The target was a toxin from Actinomycetes, possibly a single domain of the full protein.

Target sequence: MRVYILPRVHKRHPELTDEDVLTAFHSVMVDARRNNETWVCIGLDSRGRNVEIVYKQIGEDVLIYHAMTPPTKKIKTELAKRRY

Starting design, a 93-residue minibinder: RASLRRSASLRFADGEIISVTLSARRGRRGDYFAARIRSADSSRLIRIPEPRDAEDRRATFERHFEGLLEFLPDQFAMRNGSRGGRPVEIIEQ

The target site comprised T23, K76, L79 and A80 in helices; M29, V30, I42, L44, D45, G48 and N50 in strands; and S27, V28, S46, R47 and R82 in loops. The binder faced it mainly with strand 4 and helix 1. Every structure and effect on binding below was computed, not measured. Residues are the binder's unless assigned to the target.

## Round 1

With R44W and I46A, predicted binding came out weaker than for the starting design. On strand 4, W44 lay against target S27 and M29 but lacked arginine's hydrogen bonds to the target backbone at V28 and M29. A46 lost isoleucine's packing, and the binder shifted. Either loss may have mattered, and neither edit was kept.

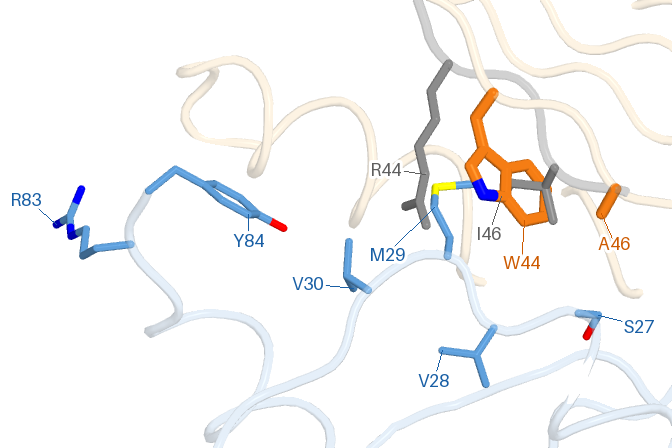
R44W and I46A near target S27, V28 and M29, with old side chains gray, new ones orange and target residues blue. In every panel, a dashed line is a polar contact in that particular model; a bond that most other predictions lack is treated as absent in the text.

## Round 2

R47E with F71M was probably a neutral change. E47 made no lasting contact, but the arginine had only grazed the target. In a shifted pose, M71 on helix 1 kept target I42 and traded target M29, V30 and Y84 for G43, L44 and N50, perhaps an even exchange. The starting design stayed.

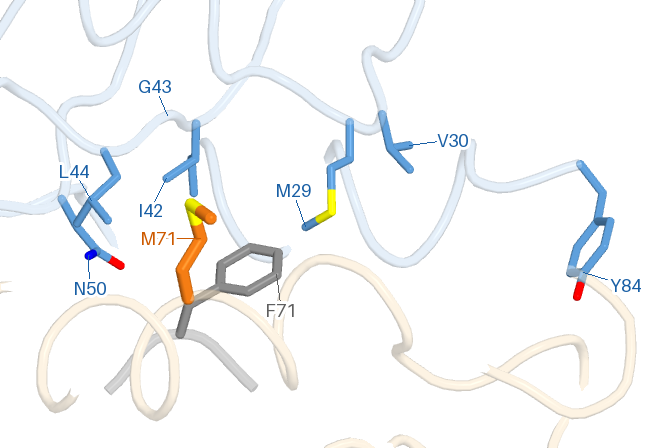
F71M among target M29, V30, I42, L44 and N50.

## Round 3

Predicted affinity for L68A with M78V declined from that of the starting design. On helix 1, A68 scarcely reached target L44, and V78 met target A80 instead of K76 as the binder moved. Lost nonpolar packing was a plausible cause. Both edits were dropped.

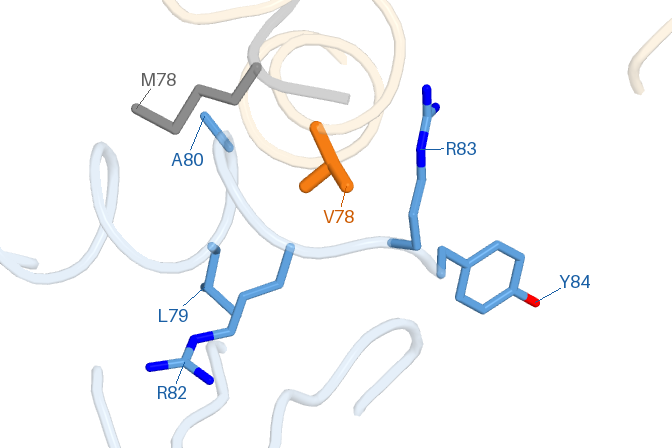
M78V near target L79 and A80, with the old binder laid onto the new pose.

## Round 4

Introducing Q75F and M78T gave tighter predicted binding. Glutamine had rested on target Y84, whereas F75 covered target V30 and A80, nonpolar residues that plausibly suited its ring. Position 78 moved from target K76 to A80. The two contributions could not be separated, and both edits entered the working design.

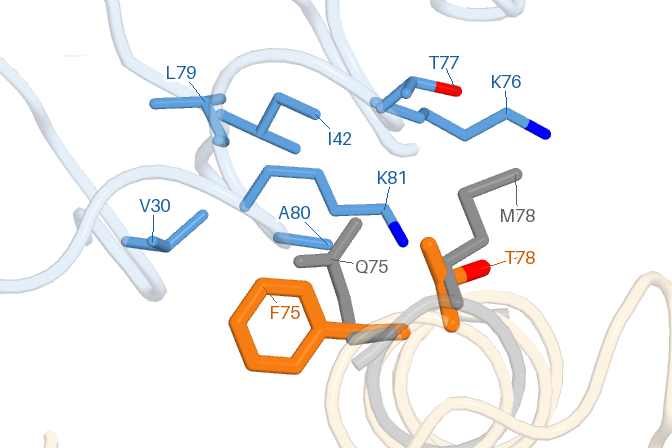
Q75F and M78T beside target V30, K76 and A80.

## Round 5

G67T and F71M likely made the binder far looser than the working design. No reliable pose emerged. G67 had hydrogen-bonded through its backbone to target N50, a close approach that threonine may have obstructed, while F71 had covered target M29, V30 and I42. The pair was discarded.

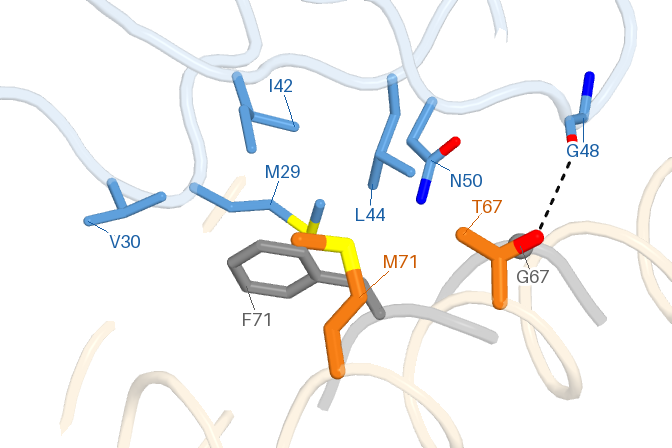
G67T and F71M near target M29, I42 and N50.

## Round 6

The L68F, E70Q variant showed a large predicted affinity loss and was set aside. It could not be placed with confidence. L68 had rested against target L44, while E70 only brushed target N50, so crowding by the larger ring was one possible explanation.

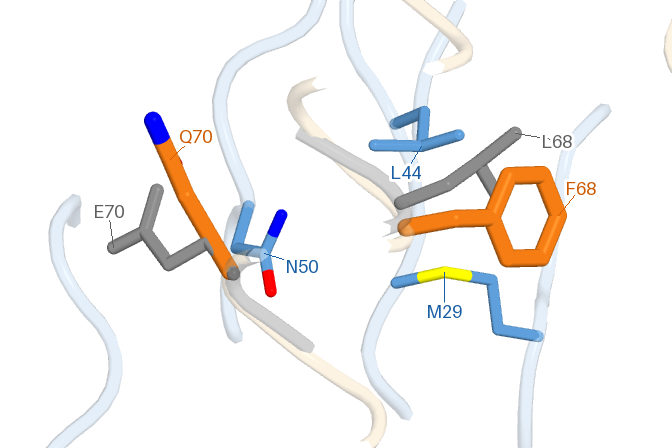
L68F and E70Q near target M29, L44 and N50.

## Round 7

With I46L and I48W, modelled binding came out much weaker. On strand 4, L46 kept target M29 but left S27, while W48 reached target L44 and hydrogen-bonded to its backbone. The binder shifted, costing R44 its bond to target M29 and F71 its contact with target V30. These losses may have outweighed the gains, and the working design stood.

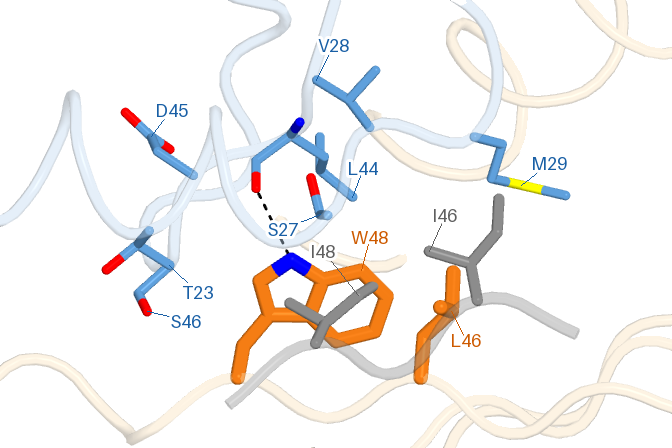
I46L and I48W beside target S27, M29 and L44.

## Round 8

H64F with F75R was probably a much worse binder and was rejected. F64 lay against target L44 and D45 but could not repeat histidine's hydrogen bond to the latter's backbone. R75 bonded to the backbone of target L79 but gave up target V30 and A80, a patch presumably ill suited to a charge.

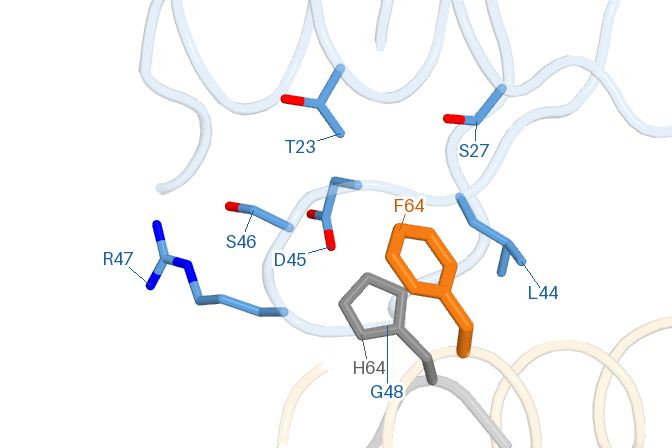
H64F near target L44, D45 and R47.

## Round 9

Computed affinity for R44Y with R63I fell steeply, and neither edit was kept. The pose was uncertain. R63 had only skimmed target R47 and G48, so removing R44's hydrogen bonds to the target backbone seemed the likelier cause.

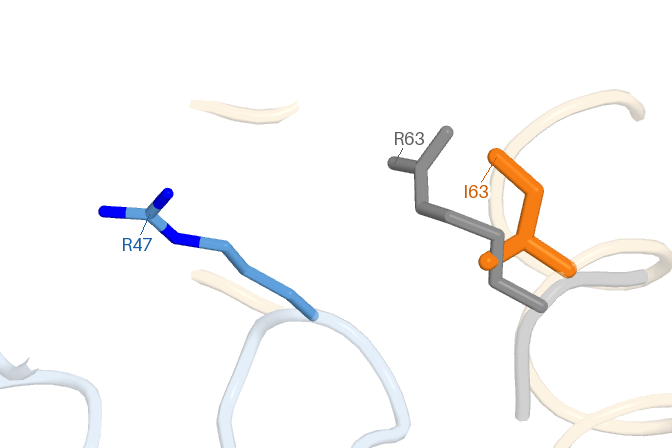
R63I beside target R47, with the variant laid onto the earlier design's pose.

## Round 10

Introducing R47K and F75L gave far looser predicted binding, with no dependable pose. Lysine preserved the charge at a peripheral position, while leucine may have fitted target V30 and A80 less well than the flat ring. The working design was unchanged.

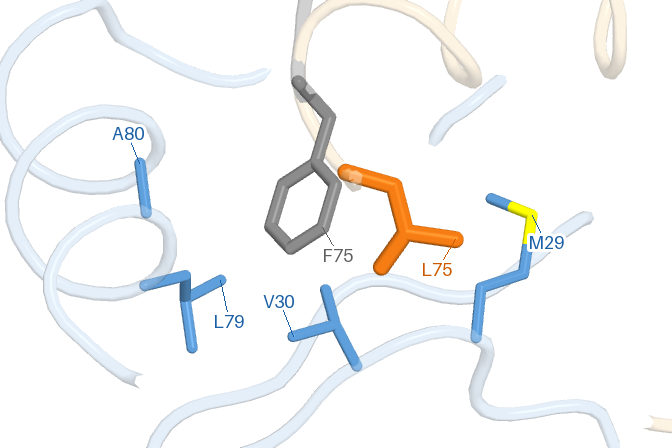
F75L near target V30, L79 and A80.

## Round 11

I48T and T78F likely made a much looser binder, and both were dropped. I48 had touched target S27, and T78 target A80. Threonine may have offered too little surface and phenylalanine too much bulk, but no trustworthy pose was available to check this.

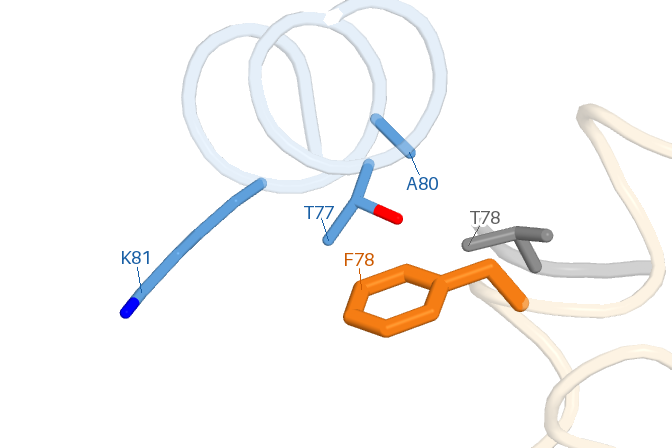
T78F near target T77, A80 and K81.

## Round 12

The E16T, T60M variant showed a predicted affinity gain and became the working design. Position 16, on strand 2, made no stable target contact before or after. M60, on helix 1, grazed target S46 as threonine had, and now target R47 too, while F75 picked up target L79. These small changes did not clearly explain the gain.

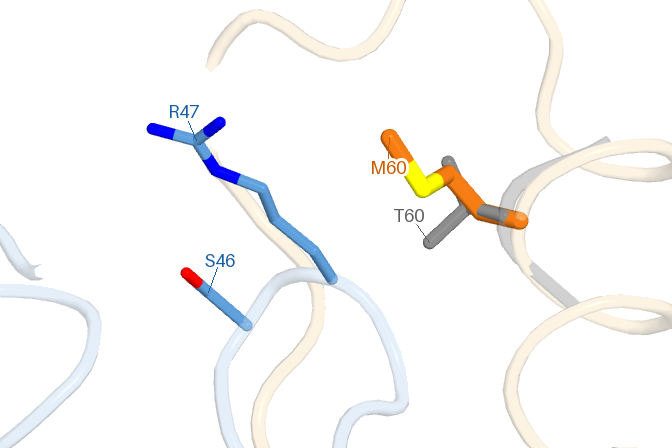
T60M beside target S46 and R47.

## Round 13

With I48W and H64L, predicted binding came out stronger, and both edits were carried forward. Isoleucine had touched only target S27. W48 lay against target S27 and L44, hydrogen-bonding to the serine and to the leucine's backbone. L64 exchanged histidine's bonds to the backbone of target D45 and G48 for packing against target L44. Since W48 had also appeared in the losing pair of round 7, its value seemed to depend on its neighbours.

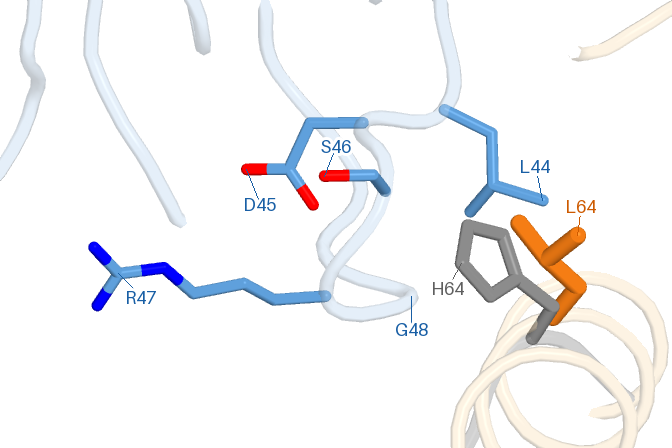
H64L near target L44, D45 and G48.

## Round 14

I46L with R52E was probably a neutral change and was not adopted. L46 retained target S27 and swapped target M29 for V28, apparently comparable packing. Loop position 52 had no persistent target contact with either charge.

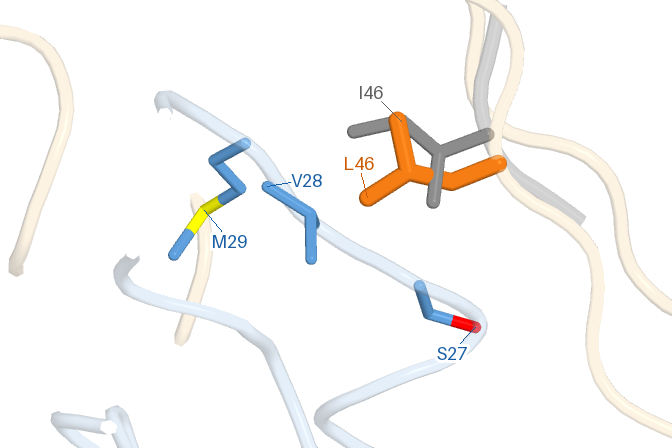
I46L beside target S27, V28 and M29.

## Round 15

Predicted affinity for R52E with N80M dropped sharply, and the pair was discarded. Neither position held a target contact before or after, so direct contacts gave no explanation. Elsewhere, R44 lost its packing against target M29, and hydrogen bonds from R47 to target S27 and from R79 to target L79 disappeared, suggesting an indirect effect.

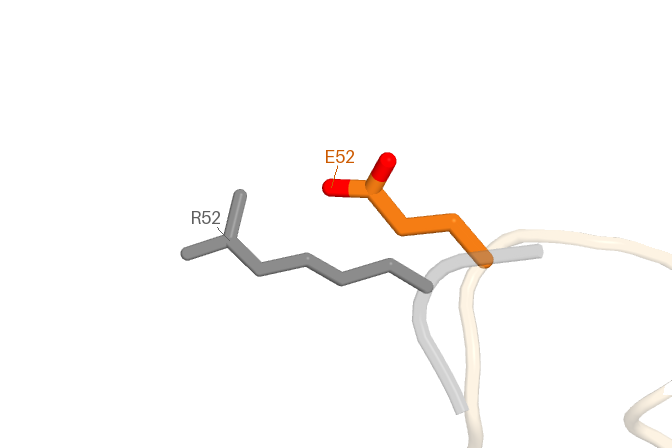
R52E, with no target residue close enough to be drawn.

## Round 16

Introducing R63Q and F75M left modelled binding about steady. In a shifted pose, Q63 hydrogen-bonded to the backbone of target R47, replacing arginine's packing there. M75 kept target V30, left target L79 and A80, and reached target M29 and R82, which may have compensated. The working design was retained.

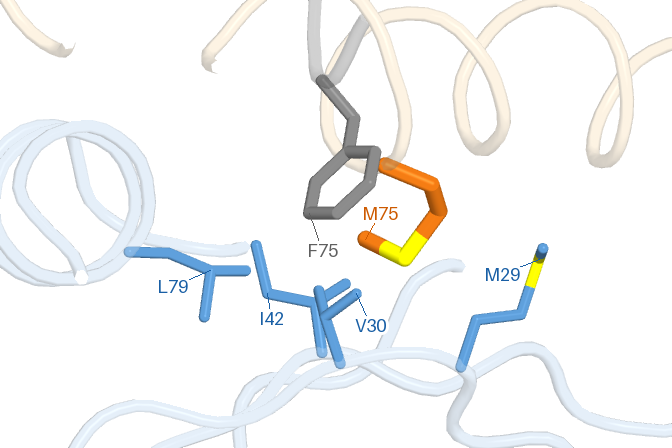
F75M near target M29, V30 and L79, with the old binder laid onto the new pose.

## Round 17

I46V and L68A likely made the binder far looser, and neither was kept. V46 still lay against target S27, with target V28 replacing M29. A68 largely lost target L44, as in round 3, and the salt bridge from D74 to target K76 disappeared. Shortening L68 was the more plausible cause.

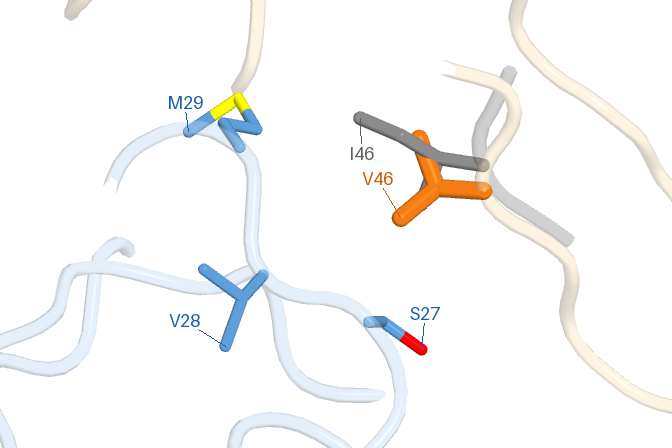
I46V beside target S27, V28 and M29.

## Round 18

The L64I, R79H variant showed a large predicted affinity loss and was rejected. I64 still met target L44, though beta-branched residues generally suit helices less well. H79 kept the hydrogen bond to the backbone of target A80 but lost the one to target L79, and several strand 4 contacts also went. Either edit could have been responsible.

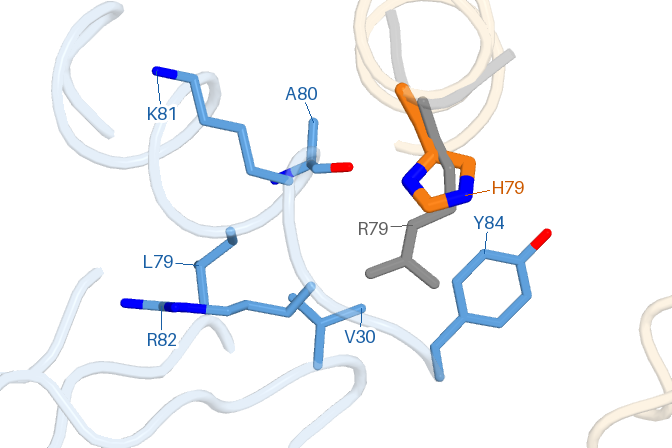
R79H near target L79, A80 and Y84.

## Round 19

With I46V and R52D, predicted binding came out about equal to that of the working design, which stayed. V46 kept target S27 and M29 and added target V28, while position 52 remained unengaged. This tolerance of valine pointed further toward L68A as the problem in round 17.

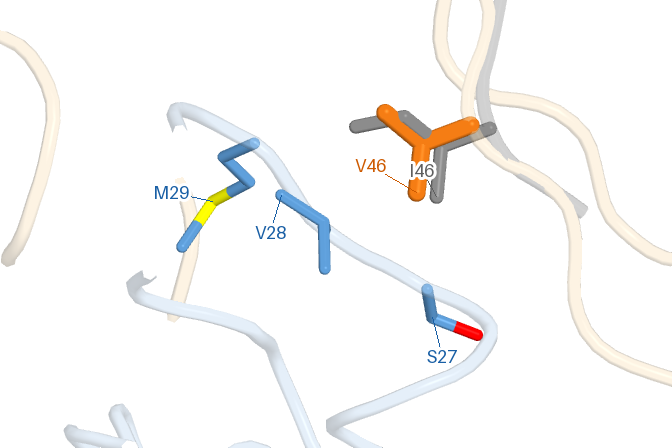
I46V alongside target S27, V28 and M29.

## Final design

The best design came from round 13 and carried E16T, I48W, T60M, H64L, Q75F and M78T. It was predicted to bind far better than the start, with a confidently modelled interface.

Final sequence: RASLRRSASLRFADGTIISVTLSARRGRRGDYFAARIRSADSSRLIRWPEPRDAEDRRAMFERLFEGLLEFLPDFFATRNGSRGGRPVEIIEQ

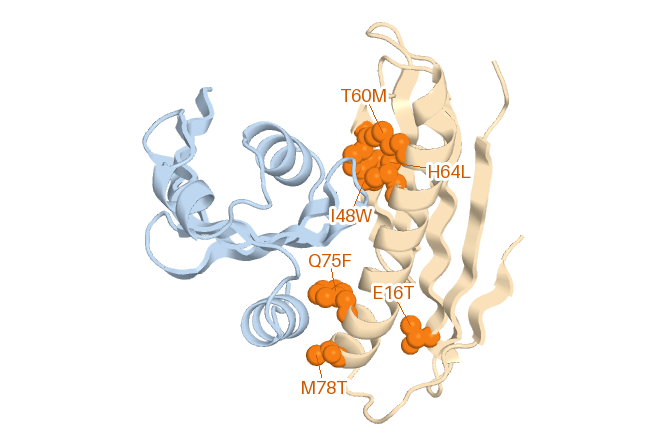
The whole final complex, with the target pale blue, the binder pale orange and side chains that differ from the start as orange spheres.

## What the target wants

The predictions favored nonpolar cover over two target patches: W48, L64 and L68 around target L44, and F71 and F75 across target M29, V30, I42, L79 and A80. Position 46 accepted isoleucine, leucine or valine in the final background. Methionine at 75 held level in its pair, whereas pairs containing leucine or arginine there fared badly.

Polar anchors bordered this core. The favored design used R44, W48 and R79 to hydrogen-bond to the target backbone, D74 to pair with target K76, and the backbone of G67 to meet target N50.

Because edits came in pairs, the cautions are inferences. The predictions argued against aromatic replacements for R44, alanine or phenylalanine at 68, phenylalanine or isoleucine at 64, threonine at 67 and phenylalanine at 78. They favored nonpolar side chains of fitting size and shape over added bulk alone.